Designing a minibinder for an Eco29kI family restriction endonuclease

How does a small protein cover an oily surface that is interrupted by charges? The site on this bacterial Eco29kI family restriction endonuclease mixes leucines, isoleucines and aromatic rings with arginines and an aspartate. A binder has to shield the nonpolar groups from water while leaving the polar ones with partners.

The target sequence: MLRHDAEKLPPAEVFPGAGIYAIYYRGKLPLYGPLVAANAKRWRFPIYVGKATPPGGRKGKHFADEAPLTSSVYKRLQEHAESISQTKDLNLDDFRCRHLFVDEIWISLAESLLIDITQPVWNCVLDGFGNHPVGKQRSEGQRPTWDTLHPGREWARDLSANRLTPSDLISRVTEHLREFFAHPPDMDALLPR

The starting design, a helical minibinder of 63 residues: MSDRFRRRFAKSEAKAARYLVRKFRGEGSSRELRRLLRSAKRDILLKVLWAFGQDELYEAVLR

Modelled complex:
Amino acid sequence: MLRHDAEKLPPAEVFPGAGIYAIYYRGKLPLYGPLVAANAKRWRFPIYVGKATPPGGRKGKHFADEAPLTSSVYKRLQEHAESISQTKDLNLDDFRCRHLFVDEIWISLAESLLIDITQPVWNCVLDGFGNHPVGKQRSEGQRPTWDTLHPGREWARDLSANRLTPSDLISRVTEHLREFFAHPPDMDALLPR
Amino acid sequence: MSDRFRRRFAKSEAKAARYLVRKFRGEGSSRELRRLLRSAKRDILLKVLWAFGQDELYEAVLR
């Protein structure tokens, strides 16, 4: 029995709730070929896993979006769709997502479990995909490795170059995907090889 | 999700972490706490596996 089919990123309709979510990729970049192959029949292995906690009150104004404050998961997915849309090499239509509403006290545990199980490359190898632009203080930091490999977000372009080059990051992503699909995490009941 | 489980650990991750630290210091029996946390972790794991399409792992953990 299917729970929820993987859906468009962002989902077509706003929904309330907090919890965790996964983003899946099935595009044409050769770098992600092993991931795309593993997802050929169904959306199994995410490229990114994240969480969205309930707001601590009426603090959502700093994001200035149209989503209600109680739509924490939807809002994060919408922000991630925007980040992907801003890149020069990623196509939003190549992505899908799933989510799970989780009680606030368990959100961090649930996220950690899914990350441990699926080892998503945008969590484990690249950093910064989930970052938000901040005021002028961002100009002193290094460009995140995600933005180094997938350039397009304007706020990240003004940051100092990362010490790791795109070539370094390609090598790291390639090694991670090779290792994961050769030796997936051992839960004794790991997926058939 | 069991409401009874939530009530037992309802406050916050910080409170649960402090409780675990006291138990790791060897005060009283940690066995009951470990069993409660293991059971909670198993239930969360099953929900995650089911929700995110990890069907084979889901069935294996059920066994």
């Amino acid at each position: 029995m299917l729970r929820h089919d993987a859906e468009k990123l962002p989902p077509a309709e706003v929904f309330p709730g907090a919890g965790i979510y996964a983003i899946y990729y099935r595009g044409k970049l050769p770098l992600y070929g092993p991931l795309v192959a593993a997802n050929a029949k169904r959306w199994r292995f995410p490229i990114y896993v994240g969480k969205a906690t309930p707001p601590g009150g009426r603090k959502g104004k700093h994001f200035a979006d149209e989503a209600p404050l109680t739509s924490s998961v939807y809002k994060r997915l919408q922000e991630h769709a925007e980040s992907i849309s801003q890149t020069k090499d990623l196509n939003l239509d190549d992505f899908r997502c799933r989510h799970l509403f989780v009680d606030e006290i368990w959100i961090s545990l649930a996220e950690s479990l899914l990350i441990d199980i699926t080892q998503p490359v945008w969590n484990c190898v690249l950093d910064g995909f989930g970052n938000h632009p901040v005021g002028k203080q961002r100009s002193e930091g290094q460009r995140p490795t995600w933005d180094t490999l997938h350039p397009g977000r304007e706020w990240a372009r003004d940051l100092s170059a990362n010490r790791l080059t795109p070539s370094d990051l390609i090598s790291r992503v390639t090694e991670h995907l090779r290792e994961f699909f050769a030796h997936p995490p051992d839960m004794d009941a790991l997926l058939p090889r | 999700m069991s409401d009874r489980f939530r009530r037992r650990f309802a406050k916050s991750e910080a409170k649960a972490a402090r409780y675990l630290v006291r138990k790791f210091r060897g005060e009283g029996s940690s066995r009951e706490l470990r069993r409660l946390l293991r059971s909670a972790k198993r239930d969360i794991l099953l929900k995650v596996l089911w929700a995110f399409g990890q069907d084979e792992l889901y069935e294996a953990v059920l066994r």

Structures and outcomes here are all computed, so no laboratory measurement decides how a design ranks. Each mutant is built from, and compared with, the best design so far, called the reference. Mutations are always in the binder.

1. Problem: How does F52W, which enlarges an aromatic ring in helix 2, fare against the starting design? Solution: It scores below the start and is dropped. Binder F52 sits among target I20, Y21, A22, R98, H99, L100 and L114, with a backbone hydrogen bond to R98. The tryptophan mutant has no reliable predicted pose, so its contacts are unknown. A pocket enclosing a single ring may lack room for a double one.

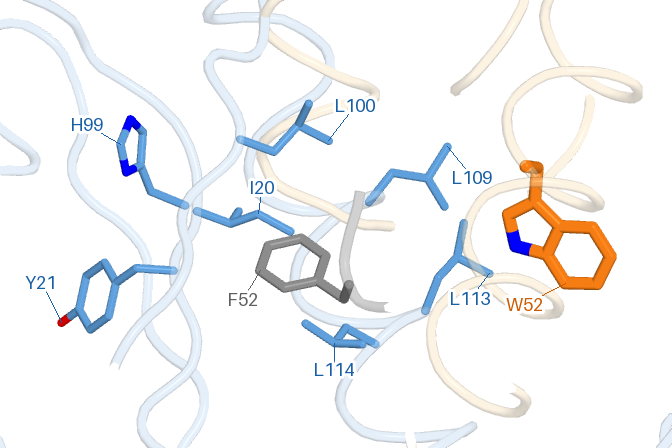
F52W laid onto the earlier pose near target I20, Y21, L100 and L114, with the old side chain gray, the new one orange and target residues blue. In every panel, a dashed line is a polar contact in that particular model; the text goes by what most predictions agree on, which may be fewer bonds.

2. Problem: What comes of V48L+Q54K, in helix 2 and the loop after it? Solution: The mutant scores below the reference, which stays. Binder V48 rests against target A110 and L114, and Q54 hydrogen-bonds to the backbone of target R44. The mutant cannot be placed with confidence. Leucine might crowd the helix contact, or lysine might be repelled by the arginine, but the pair cannot tell us which matters.

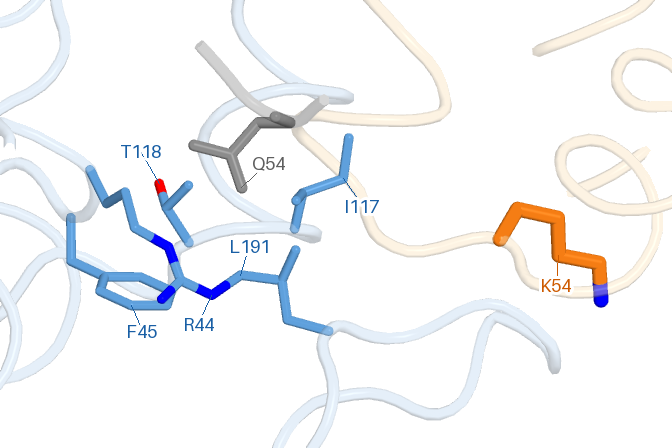
Q54K laid onto the earlier pose near target R44, F45, I117 and T118.

3. Problem: What happens when F5S+F9V+I44V shrinks two side chains in helix 1 and one in helix 2? Solution: This mutant scores below the reference and is set aside. Neither phenylalanine has a steady target contact, while binder I44 lies against target W106, A110 and L113. With no dependable pose afterwards, we cannot assign the loss to any one mutation.

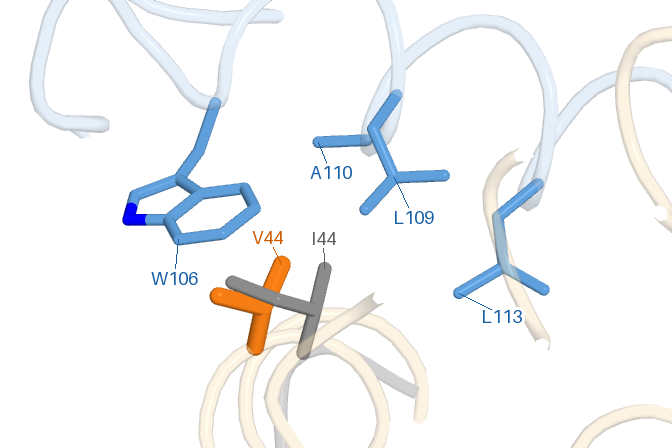
I44V beside target W106, L109, A110 and L113.

4. Problem: How does F9I+K41Y compare, with one mutation in each of the first two helices? Solution: It scores above the start and becomes the reference. Binder I9 meets target L113, where F9 had no steady partner. K41 only grazed target L109 and L113, whereas Y41 packs against both and P192, and hydrogen-bonds to the backbone of L190. The pose shifts, bringing binder F5, S12 and Y19 onto target D116, L109 and I105, respectively. Tyrosine plausibly suits an oily patch edged by exposed backbone, though the two mutations share the credit.

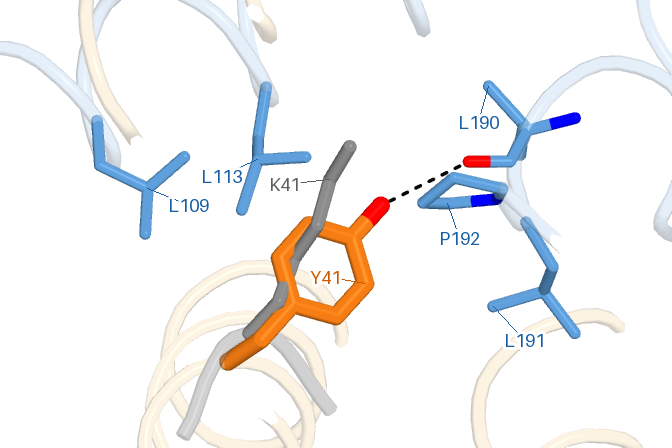
K41Y among target L109, L113, L190 and P192.

5. Problem: What does G28L+K47R do, changing a loop and helix 2? Solution: The pair scores above the reference, and both are kept. Position 28 has no steady target contact before or after. Binder K47 merely brushed target L100, while R47 hydrogen-bonds to the backbone of target F101. Binder L37 also gains target W106, and Y41 gains target L190 and L191. Arginine's reach and multiple donors may help, but an indirect effect of L28 remains possible.

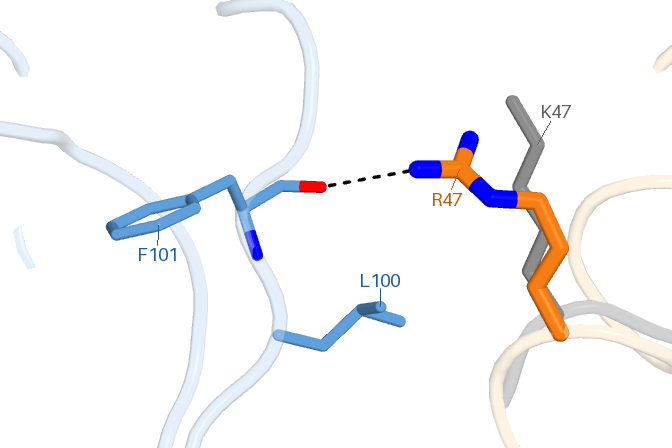
K47R beside target L100 and F101.

6. Problem: Where does A51L, near the end of helix 2, leave the design? Solution: It scores far below the reference and is discarded. Alanine and leucine both touch target L100. The mutant even adds contacts, from binder R47 to target L100 and from binder W50 to the backbone of target M1. The contacts do not explain this drop.

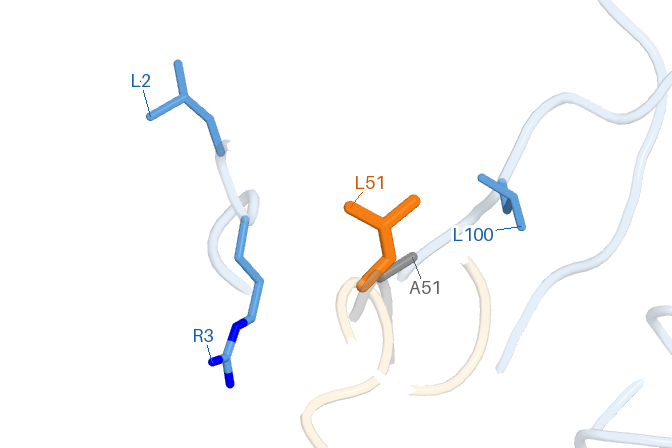
A51L near target L2, R3 and L100.

7. Problem: What is the effect of K15E+F52G, a charge reversal in helix 1 and a side chain removed from helix 2? Solution: The mutant scores far below the reference, so neither is kept. Binder K15 hardly touches target S108, whereas F52 fills its pocket, here with a backbone hydrogen bond to target Y24. No trustworthy pose emerges. Emptying the pocket is the likelier cause, although K15E is not tested alone.

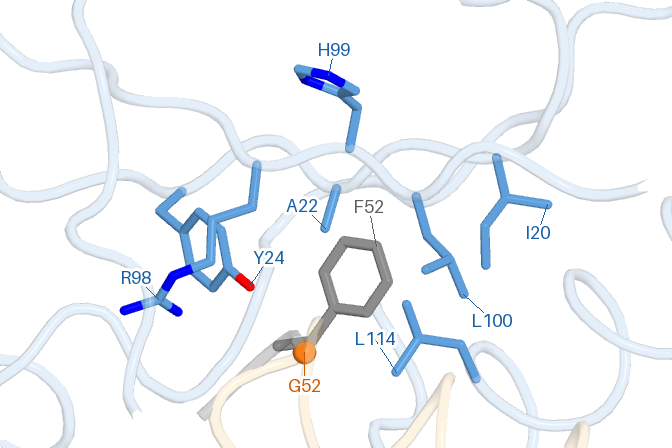
F52G among target I20, A22, Y24, R98, L100 and L114.

8. Problem: How does S12G fare in the middle of helix 1? Solution: It scores below the reference and is not carried forward. Binder S12 packs against target L109 and hydrogen-bonds to target S112. Glycine loses the bond and scarcely reaches L109, although binder I44 picks up that leucine. Lost packing, the lost bond or glycine's tendency to loosen helices could each contribute.

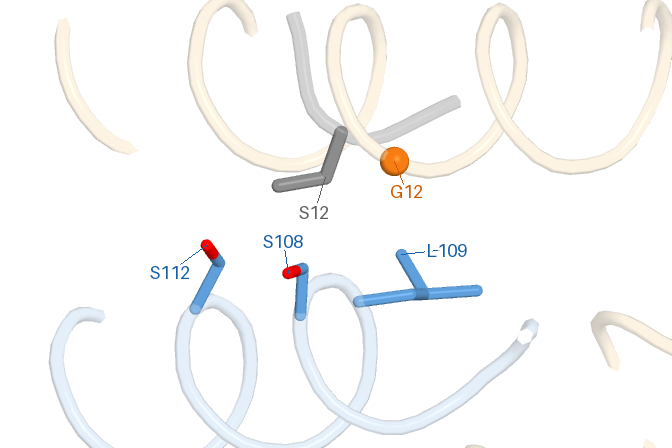
S12G beside target S108, L109 and S112.

9. Problem: What follows from F52R+D55L, which adds a charge to helix 2 and takes one from helix 3? Solution: The result scores far below the reference, which stands. Before the change, binder F52 occupies its pocket and D55 forms salt bridges with target R3 and R42. Afterwards the pose is uncertain. Burying arginine among nonpolar groups and giving up the salt bridges could both be costly.

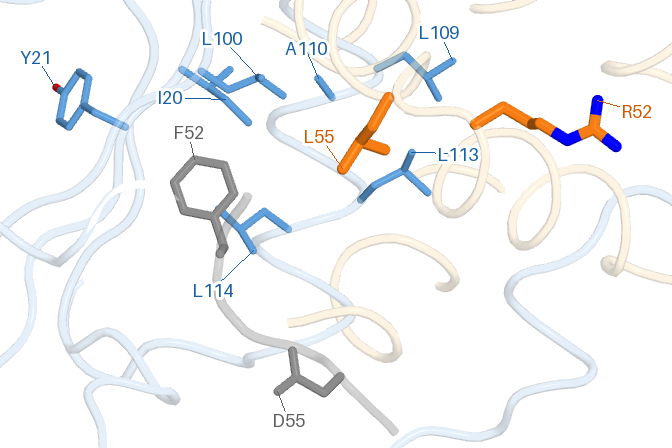
F52R+D55L laid onto the earlier pose, with target I20, Y21, L100 and L114 drawn.

10. Problem: What does S12A do in helix 1? Solution: Alanine scores above serine, giving a new reference. Binder A12 gives up the hydrogen bond to target S112 but packs against both S108 and L109, while binder Y41 loses target L191. The hydroxyl is evidently dispensable. Taken with the glycine mutant, this suggests that the position favors a small side chain that packs closely and supports the helix.

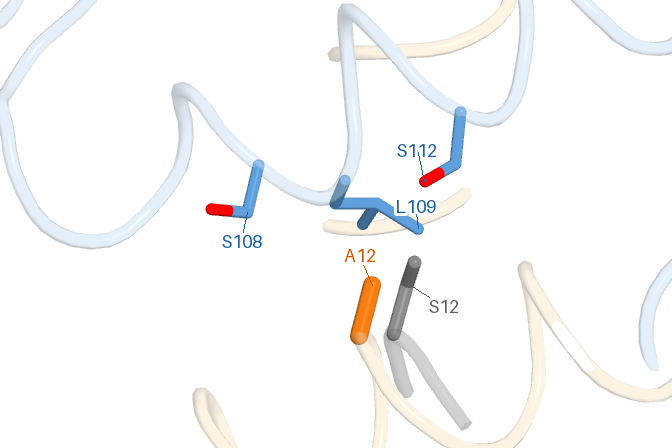
S12A next to target S108, L109 and S112.

11. Problem: How does R8L+A51I+Q54W compare, with three more hydrophobic side chains? Solution: It scores level with the reference and is not adopted. Binder R8 only skimmed target E111, S112 and I115, while L8 lies on D116 and I117. Binder I51 adds target M1 to L100. W54 trades glutamine's bond to target R44 and contact with I117 for packing on R44, F45, T118 and P185.

The pose shifts: binder K15 gains bonds to target S112 and D116, and binder A16 meets target L109, but binder R6, I9 and A12 lose target A189, D116 and S108, respectively. Gains and losses may cancel. In this company a larger residue at 51 is tolerated, so size alone does not explain A51L.

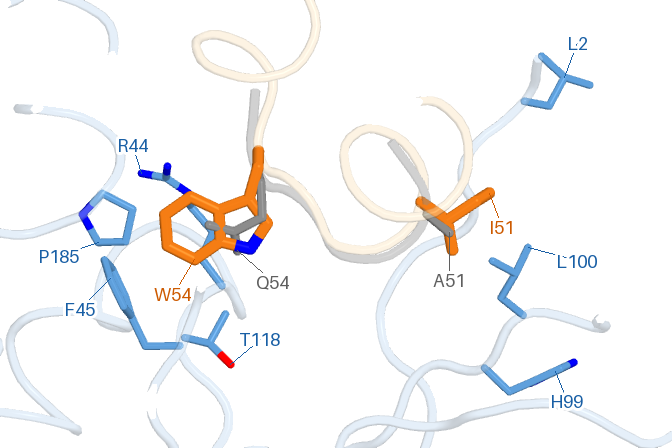
Q54W and A51I near target R44, F45, L100, T118 and P185.

12. Problem: What happens with I9Y+Y41L+R47N, across helices 1 and 2? Solution: The mutant scores below the reference and is dropped. Binder I9 touches target S112, L113 and D116, but Y9 keeps only L113. L41 holds target L109 while losing L113, P192 and the backbone bond to L190. N47 touches target M1 instead of bonding to F101. Binder A12, L37 and L45 each lose a contact too. The thinner interface probably matters, but no single mutation can be blamed.

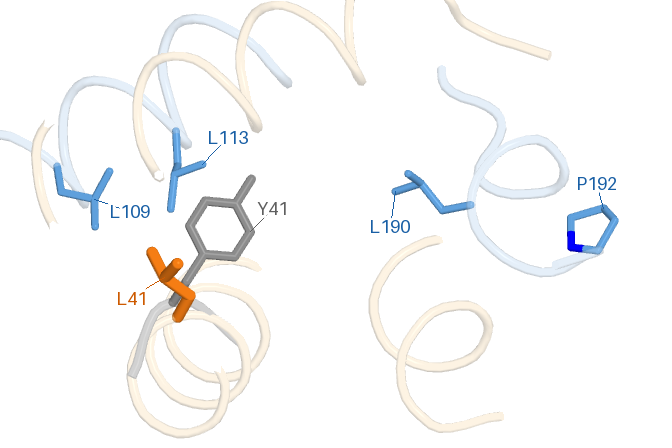
Y41L among target L109, L113, L190 and P192.

13. Problem: What difference does F52Y make by adding one hydroxyl in helix 2? Solution: It scores far below the reference, and phenylalanine stays. The pocket contacts of binder F52 give way to a prediction with no settled pose. A buried hydroxyl needs both room and a partner, and may find neither. A close-fitting nonpolar pocket would account for all the substitutions tried here.

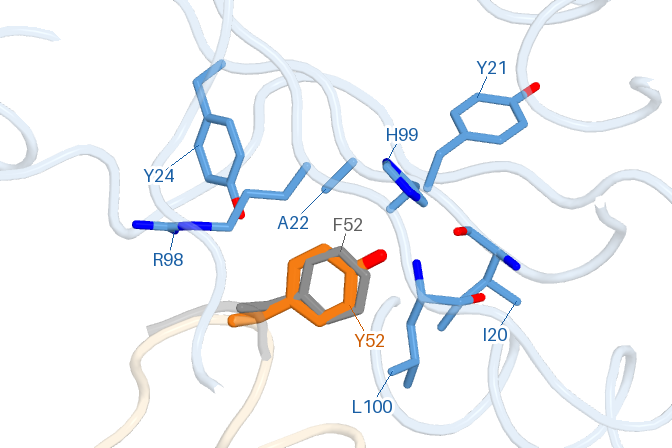
F52Y among target I20, Y21, A22, Y24, R98 and L100.

14. Problem: How does G53A fare in the loop after helix 2? Solution: It scores about even with the reference, so glycine remains. Binder G53 lightly touches target R3, R44 and R98, and alanine adds only glancing contacts with R42 and W43. Binder E56 loses its salt bridge to target R44. The methyl seems to fit without burying much.

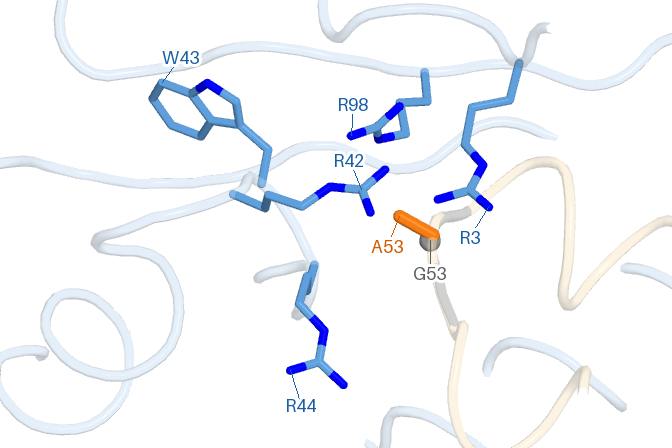
G53A near target R3, R42, W43, R44 and R98.

15. Problem: What does F5S do alone, at the start of helix 1? Solution: This mutant scores above the reference and replaces it. Binder F5 leaned on target D116. Serine keeps that contact and hydrogen-bonds to D116 and Q119, while binder R8 settles against target S112. A hydroxyl plausibly suits this polar edge better than a phenyl ring. The same mutation was part of mutant 3, with other companions and a different reference.

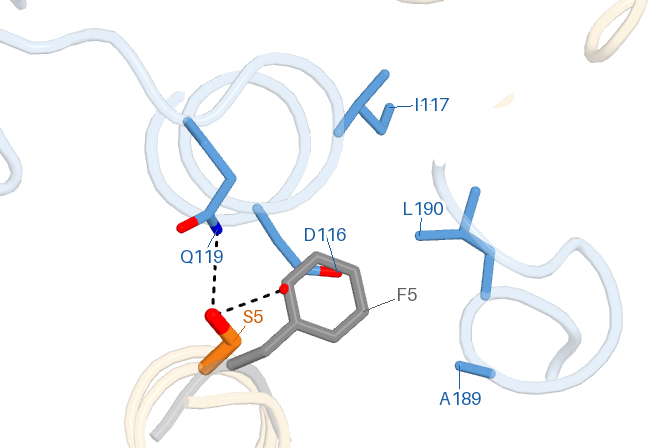
F5S near target D116, I117 and Q119.

16. Problem: What is the outcome of I44V+L57Y+A60E, in helices 2 and 3? Solution: The trio scores above the reference and is kept. Binder V44 retains target W106 and A110 and adds L109. Y57 adds target I117 to leucine's contacts with P185 and M187, and E60 touches target M187 as alanine did. Binder R47 gains target L100, and F52 a backbone bond to target Y24. Binder S5, Y41 and L45 lose target Q119, L113 and L190, respectively. The broader ring at 57 may help, but its share is not isolated.

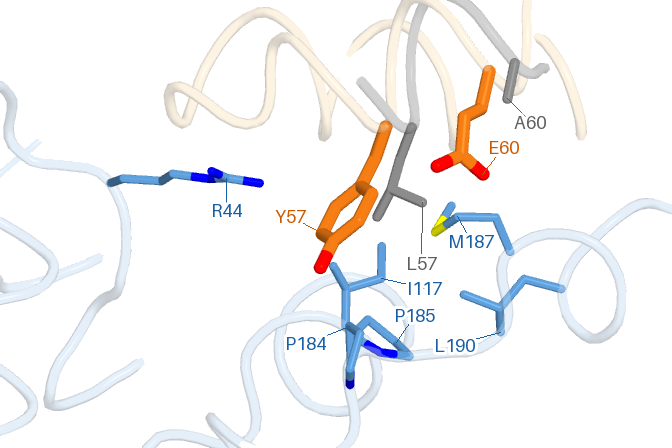
L57Y and A60E near target I117, P185, M187 and L190.

The best design is mutant 16, which carries F5S+F9I+S12A+G28L+K41Y+I44V+K47R+L57Y+A60E. It scores far above the start, and its predicted interface is confident.

The final sequence: MSDRSRRRIAKAEAKAARYLVRKFRGELSSRELRRLLRSAYRDVLLRVLWAFGQDEYYEEVLR

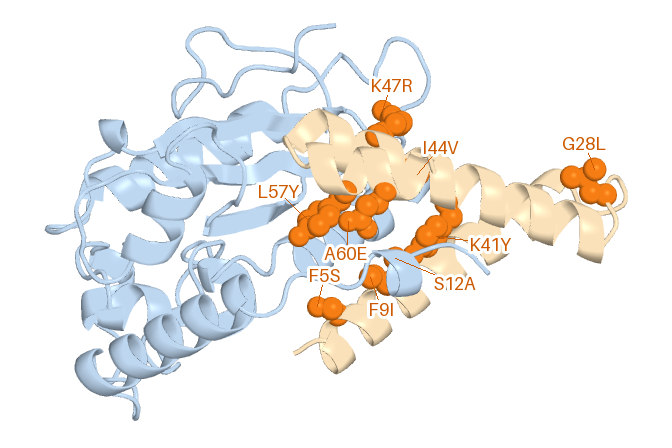
The whole final complex, with the target pale blue, the binder pale orange and side chains that differ from the start as orange spheres.

So what does this target want? The predictions favor phenylalanine at binder position 52, in the pocket around target I20, L100 and L114. They favor compact nonpolar side chains at binder 9, 12, 44 and 48, along the target helix from W106 to L114. The best design also has binder Y41 and Y57 against the target's C-terminal stretch and R47 bonded to the backbone of target F101, although each arrived with other mutations.

At the edges, the predictions favor serine at binder 5, facing target D116, and the best design retains binder D55 and E56 against target R3, R42 and R44. They argue against W, Y, G or R at binder 52, glycine at 12 and leucine at 51, and against assuming that more hydrophobic contact means tighter predicted binding.